Editing a minibinder against a putative phosphoglycerate mutase

The target is a putative phosphoglycerate mutase from Actinomycetota.

Target sequence: MTTLFVEADGGSRGNPGIAGSGALVRNEAGQILATKATPLGKASNNVAEYTGLIEGLRLARDLDSEAFVEVKLDSKLVVEQMSGRWKIKHEDMKRLAAEASTILPPTQVRYTWIPRKDNGDADALSNEAMDASAAGTEWDPSRSRIRPVG

Starting binder: QSHRERVEKIIETLEKSPTTLKNAVIRLRAFNEAINGDEDDEDYEEGDDGDFSVQILTFEEYVKKGNFKDLAQFLAQNPKFLEKIQAALAKVQ

In silico complex, binder last:
Amino acid sequence: MTTLFVEADGGSRGNPGIAGSGALVRNEAGQILATKATPLGKASNNVAEYTGLIEGLRLARDLDSEAFVEVKLDSKLVVEQMSGRWKIKHEDMKRLAAEASTILPPTQVRYTWIPRKDNGDADALSNEAMDASAAGTEWDPSRSRIRPVG
Amino acid sequence: QSHRERVEKIIETLEKSPTTLKNAVIRLRAFNEAINGDEDDEDYEEGDDGDFSVQILTFEEYVKKGNFKDLAQFLAQNPKFLEKIQAALAKVQ
Repeated sequence: MTTLFVEADGGSRGNPGIAGSGALVRNEAGQILATKATPLGKASNNVAEYTGLIEGLRLARDLDSEAFVEVKLDSKLVVEQMSGRWKIKHEDMKRLAAEASTILPPTQVRYTWIPRKDNGDADALSNEAMDASAAGTEWDPSRSRIRPVG
Repeated sequence: QSHRERVEKIIETLEKSPTTLKNAVIRLRAFNEAINGDEDDEDYEEGDDGDFSVQILTFEEYVKKGNFKDLAQFLAQNPKFLEKIQAALAKVQ
């Protein structure tokens, strides 16, 4: 059984504001296997964080659809909502949570809260996404500070 | 009687009659909105409040994808929601 680790983050400049999300997947050795930064135009911070989660789950699924996935997020809200401990009230987050729940079987996914200081690579990707969003451009992975191996 | 058997029967019905699914979901959504439709700005609330709006959306997403294996697992893991969708299906048949 393979275990993959997703790190994800999202942010906005204003709430709502210029927004973007970042996600990456690591193997058990800590090597980055895939990255994604997604410019979001104008969105709320929570929408950006949920989008990062979705992109991270998609990256992990595309690498290995049979893997166990540990998702590490610095949003207590998203961790608790996706773990089923807190209800979701906002319509936008309900739709994003439902989408996230169907990417991999829930028995293959665990959500773990981590402090922001430990989520620096996902944060960097989310900032790259926000910069692209502000400039009205696409994210360019060849210029990213966060690069997969190989 | 078992949750697994109930889930399998729901999946079988949904595969055979998409119109029945559509009507059941419409009824369940309307009922859920009537009980829980006055949503606040708060992003969270601890505990179970009887609001099935996320489960309805999750159900619809599995059906849209045709992922009935994972839908069956989802229903088995959500027995209160299973009861509601069974009741809604019974009313449209």

None of these binders has been made or tested; all structures and binding effects are predictions.

Is D43G+Y44D likely to gain or lose affinity relative to the template, the best design so far and at present the starting binder?

Prediction: likely neither; affinity probably holds. In the binder's loop, Y44 gives up packing against target L77 and W86, D43's faint contacts disappear, and E45 loses its salt bridge to target K87. These losses do not explain the level result. The template stays.

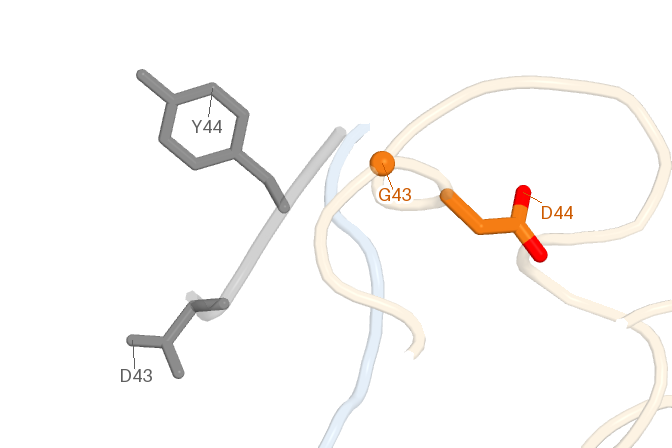
D43G+Y44D, with no target residue near enough to draw; close-ups show old side chains in gray, new ones in orange and target residues in blue. Dashes in these pictures mark polar contacts in a single prediction; the discussion ignores those that don't recur across predictions.

If T58L+E61N were made, would the binder lose grip on the target?

Prediction: yes, its grip would loosen. Both positions lie in binder helix 3, where T58 grazes target A98, S101 and T102, and E61 rests against T102. The variant has no reliable placement, and either edit could be responsible. Neither is kept.

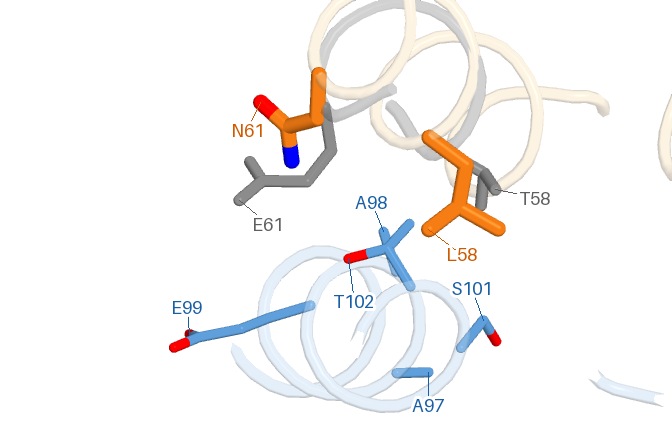
T58L+E61N overlaid on the template's pose, near target A98, S101 and T102.

Is D40E+T58L bad news for binding?

Prediction: yes, it's bad news. Binder loop residue D40 has no lasting target contact to lose, yet the placement again becomes uncertain. The recurrence of T58L suggests that leucine crowds the target helix, though it is never tried alone. Both edits are dropped.

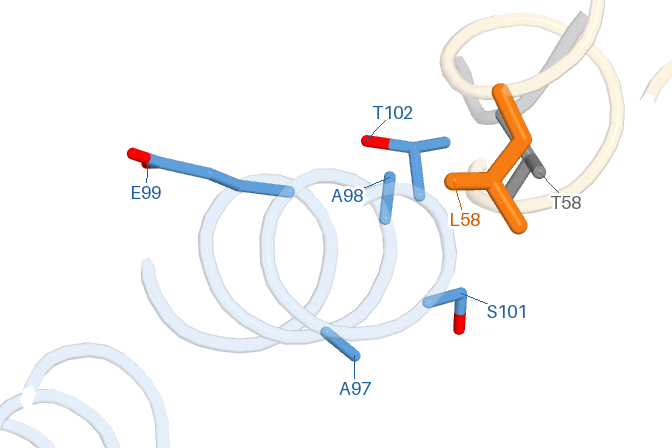
T58L overlaid on the template's pose, near target A98, S101 and T102.

Does L14V+D41G+E42D+G47V improve binding?

Prediction: yes, greatly. Binder G47 only brushes target R85, whereas V47 lies against R85 and K87 and forms a backbone-to-backbone hydrogen bond with R85. Valine favors extended backbones, which may suit this pairing of loops. Binder D42 gains a backbone hydrogen bond to target K89, G41 touches K89 lightly, and position 14 in helix 1 stays clear of the target.

Elsewhere, binder D51 bonds to the backbone of target I88 and binder Q73 and Q77 reach target P106, although binder E45 loses its salt bridge to K87. No single edit can take the credit, and all four enter the template.

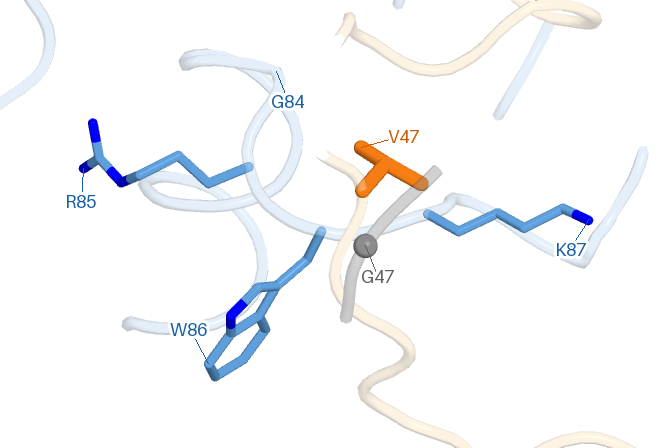
G47V beside target G84, R85, W86 and K87.

True or false: L57Q would boost affinity.

Prediction: false; affinity falls sharply. L57, in binder helix 3, lies against target K94 and R95. Despite their charged tips, these residues have nonpolar stems, which leucine probably covers better than polar glutamine. No dependable pose remains, and L57 stays.

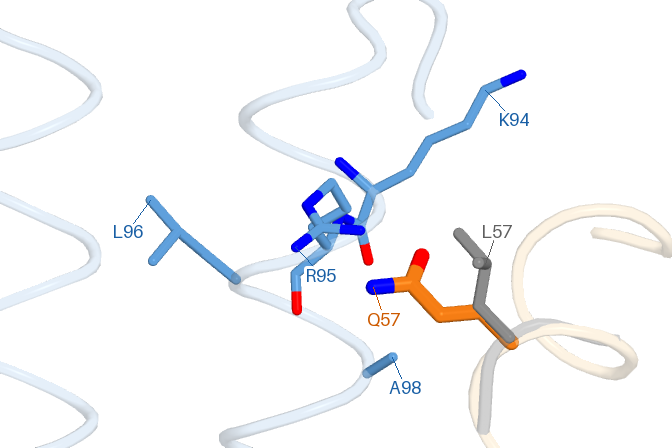
L57Q overlaid on the template's pose, near target K94, R95 and A98.

Assess whether E61D is likely to gain or lose affinity.

Prediction: likely to lose a great deal. Binder E61 leans on target T102, and with aspartate the complex becomes uncertain. The charge is unchanged, so shorter reach or aspartate's poorer fit in a helix may be the cause. The edit is discarded.

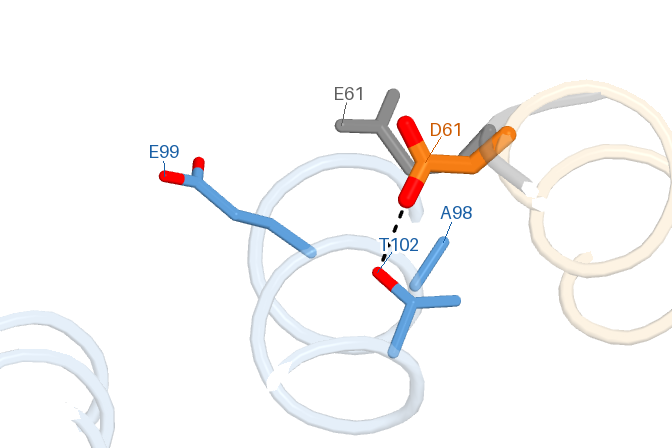
E61D near target A98, E99 and T102.

Would D42E+K65S cost the binder grip?

Prediction: yes, its grip would loosen. Binder position 42 trades its backbone hydrogen bond to target K89 for a glancing contact. In helix 3, serine seems too short to replace K65's hydrogen bond to target T102. Either loss could matter, and the template stands.

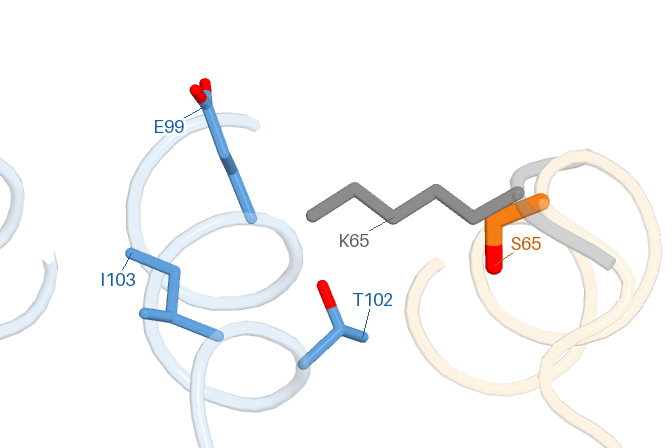
K65S near target E99, T102 and I103.

Is E46P bad news for binding?

Prediction: yes, it's bad news. Binder loop residue E46 rests on target W86, while proline only skims R85 and W86. Binder E39 gains a salt bridge to target K94, but this apparently cannot offset the lost packing or the stiffer backbone. The template is unchanged.

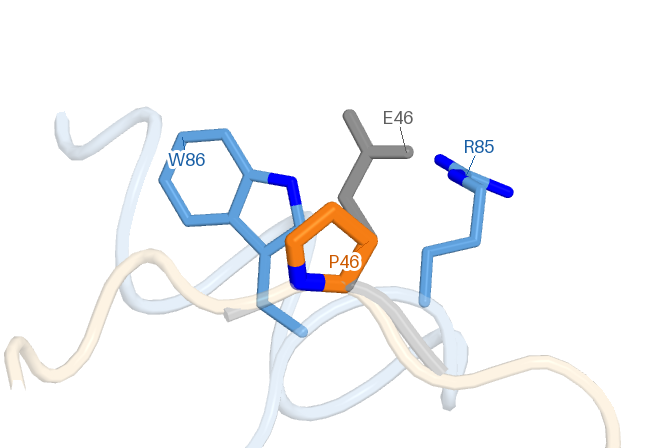
E46P beside target R85 and W86.

Does E39V improve binding?

Prediction: no, it makes binding worse. This binder loop position exchanges a faint contact with target K89 for one with K87, which explains little. Removing a negative charge near these lysines may weaken a broader attraction. E39 stays.

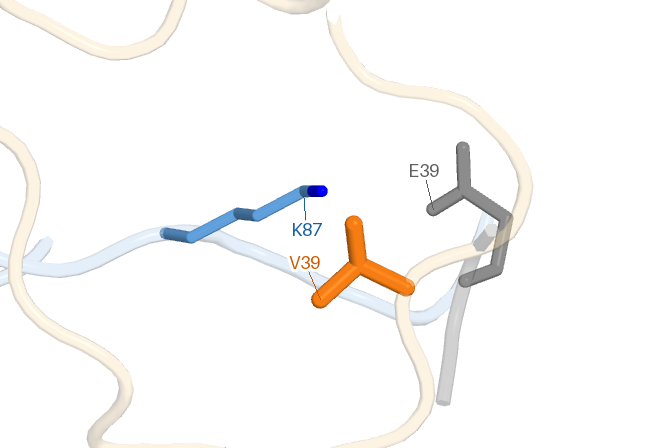
E39V near target K87.

True or false: Y44L+E46L+L57D+D70R would boost affinity.

Prediction: false; affinity goes far down. All four binder positions touch the target in the template: Y44 at L77 and W86, E46 at W86, L57 at K94 and R95, and D70, in helix 4, at P105. The variant finds no convincing pose. Given the L57Q result, L57D is a suspect, but its share cannot be separated. None is kept.

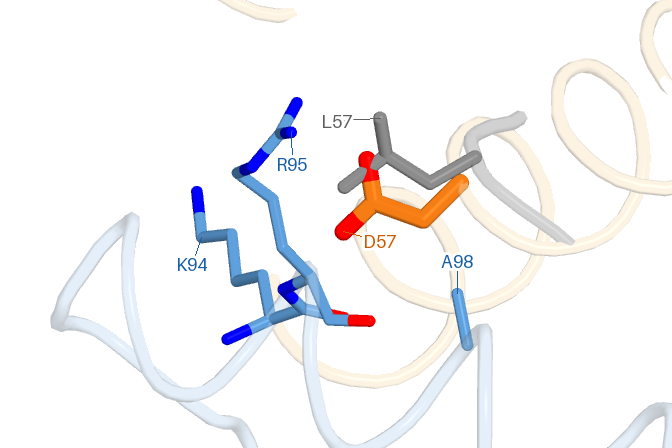
L57D overlaid on the template's pose, near target K94, R95 and A98.

Assess whether Y44G+E46P is likely to gain or lose affinity.

Prediction: likely to gain affinity. The binder gives up side-chain packing at target L77 and W86 from these positions, and E45 no longer leans on target K87. In exchange, G44 hydrogen-bonds backbone to backbone with K87, and binder D43 settles against target K89 and bonds to its backbone.

E46P alone scores as a setback on this same template, so Y44G makes the difference, at least alongside proline. Glycine's flexibility may let the two backbones meet. Both edits join the template.

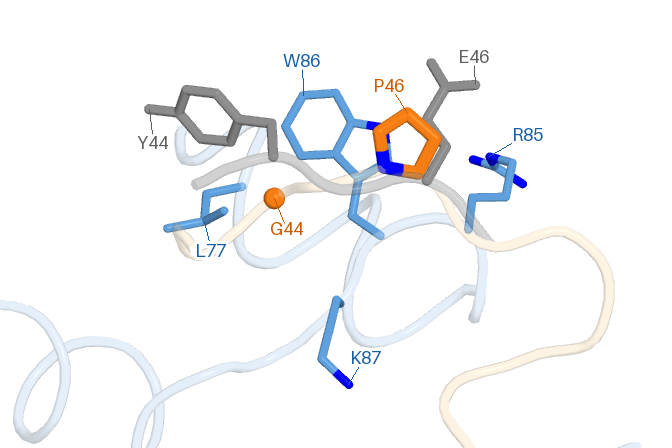
Y44G+E46P beside target L77, R85, W86 and K87.

If D40E+L57I+Y62F+F74M were made, would the binder lose grip?

Prediction: yes, its grip would loosen greatly. Binder D40 and F74 only brush target K89 and P106, respectively. Y62F, however, removes the hydroxyl available to bond with the backbone of target S101, and L57I reshapes the side chain facing target K94 and R95. The pose becomes unreliable, with no one cause isolated, and all four are dropped.

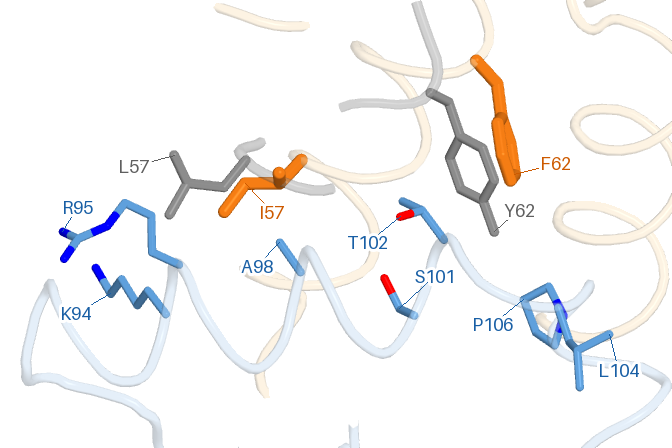
L57I+Y62F near target K94, R95, S101 and T102.

Is L57A+E61A bad news for binding?

Prediction: yes, it's very bad news. Alanine suits helices, but it is probably too small to preserve the binder's packing against target K94, R95 and T102. No trustworthy placement emerges, and the template stays.

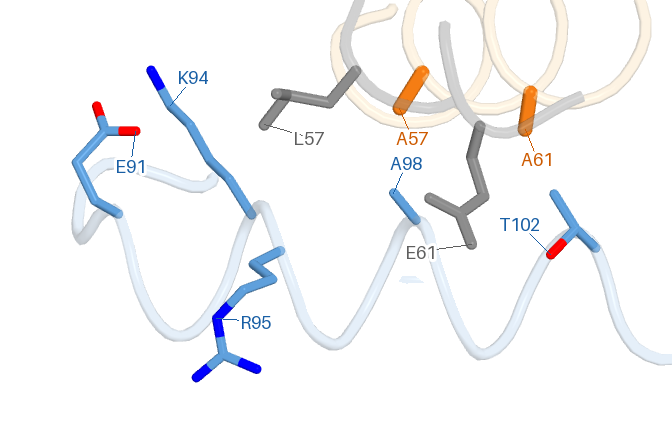
L57A+E61A near target K94, R95 and T102.

Does D43E+G44Y+P46E+E61L improve binding?

Prediction: no, it's roughly neutral. The binder loop loses the hydrogen bonds from positions 43 and 44 to the target backbone, while the restored Y44 and E46 lie against target W86 again. In helix 3, L61 contacts target E99 as well as T102. Gains and losses may cancel, and position 61 seems not to require a charge in this setting. The template is retained.

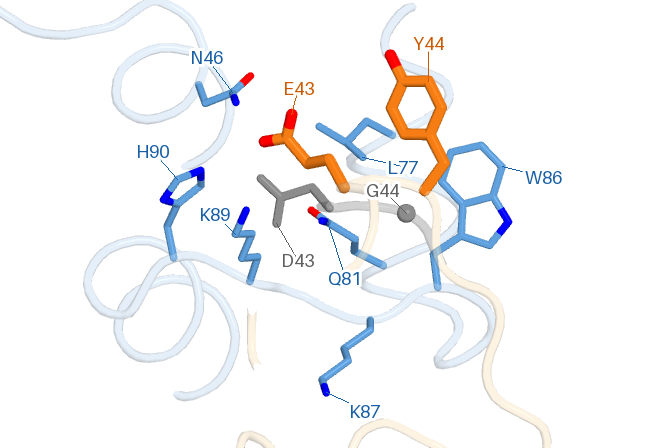
D43E+G44Y beside target L77, Q81, W86, K87 and K89.

True or false: S53M would boost affinity.

Prediction: false; affinity drops steeply. In binder helix 3, S53 both touches and hydrogen-bonds to target K94. Methionine keeps only the touch, and binder R29 now sits near the like-charged target R95. The lost bond and this repulsion plausibly explain the drop. S53 stays.

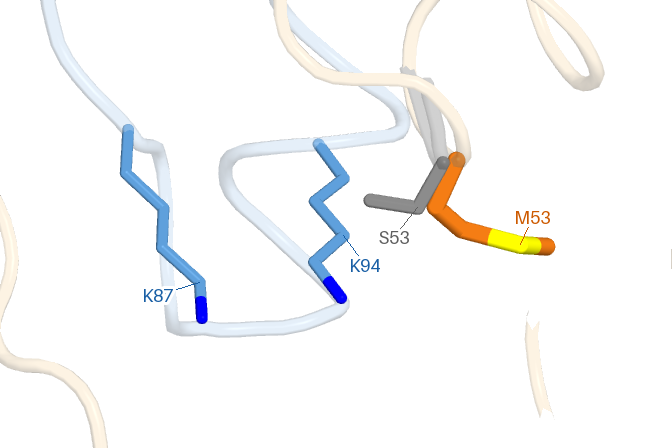
S53M near target K87 and K94.

Assess whether Q73L is likely to gain or lose affinity.

Prediction: likely to gain affinity. Q73, in binder helix 4, rests on target P106 and hydrogen-bonds to target T107. Leucine forfeits the bond but keeps the packing, and its nonpolar side chain probably suits the proline ring better. The edit is kept.

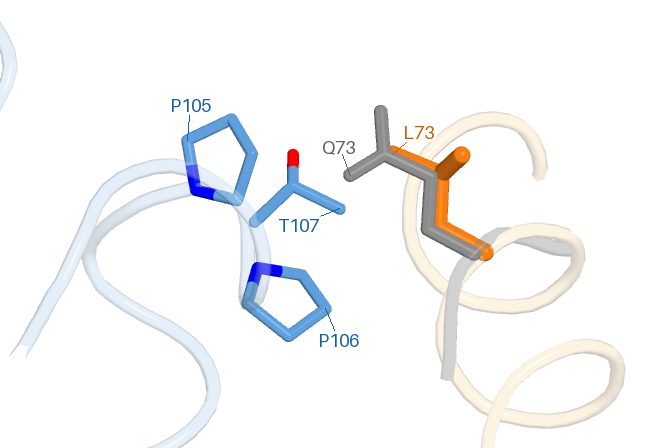
Q73L beside target P105, P106 and T107.

The best design overall carries L14V+D41G+E42D+Y44G+E46P+G47V+Q73L. It is predicted to bind far better than the starting binder, with a confidently modelled interface.

Final binder: QSHRERVEKIIETVEKSPTTLKNAVIRLRAFNEAINGDEDGDDGEPVDDGDFSVQILTFEEYVKKGNFKDLALFLAQNPKFLEKIQAALAKVQ

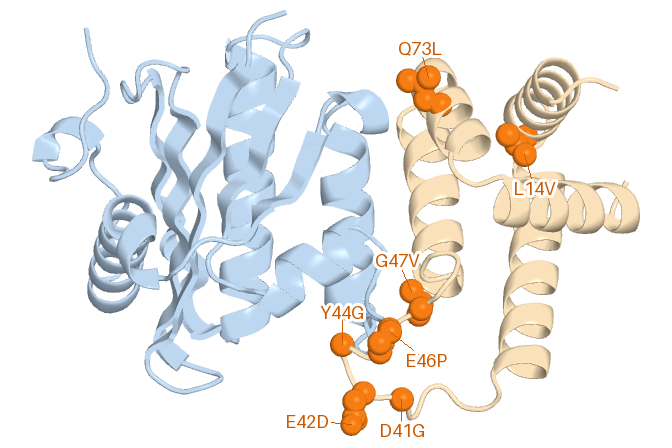
The final complex, with the target pale blue, the binder pale orange and side chains that differ from the start as orange spheres.

Along the target loop from R85 to K89, the predictions favor an acidic binder loop that hydrogen-bonds to the backbone, using D43, G44, E45, V47 and D51. Against the target helix, they favor small, polar S53 bonding to K94, nonpolar V54 and L57 covering I88, K94 and R95, and long side chains at binder positions 61, 62 and 65 reaching S101 and T102. At target P106, they favor leucine over glutamine at binder position 73.

The predictions argue against polar replacements for binder L57, shortening E61, putting methionine at 53, removing the charge at 39, and placing proline at 46 while Y44 remains. Less certainly, since these edits come only in combinations, they also disfavor enlarging T58 or removing the hydrogen-bonding groups of Y62 and K65.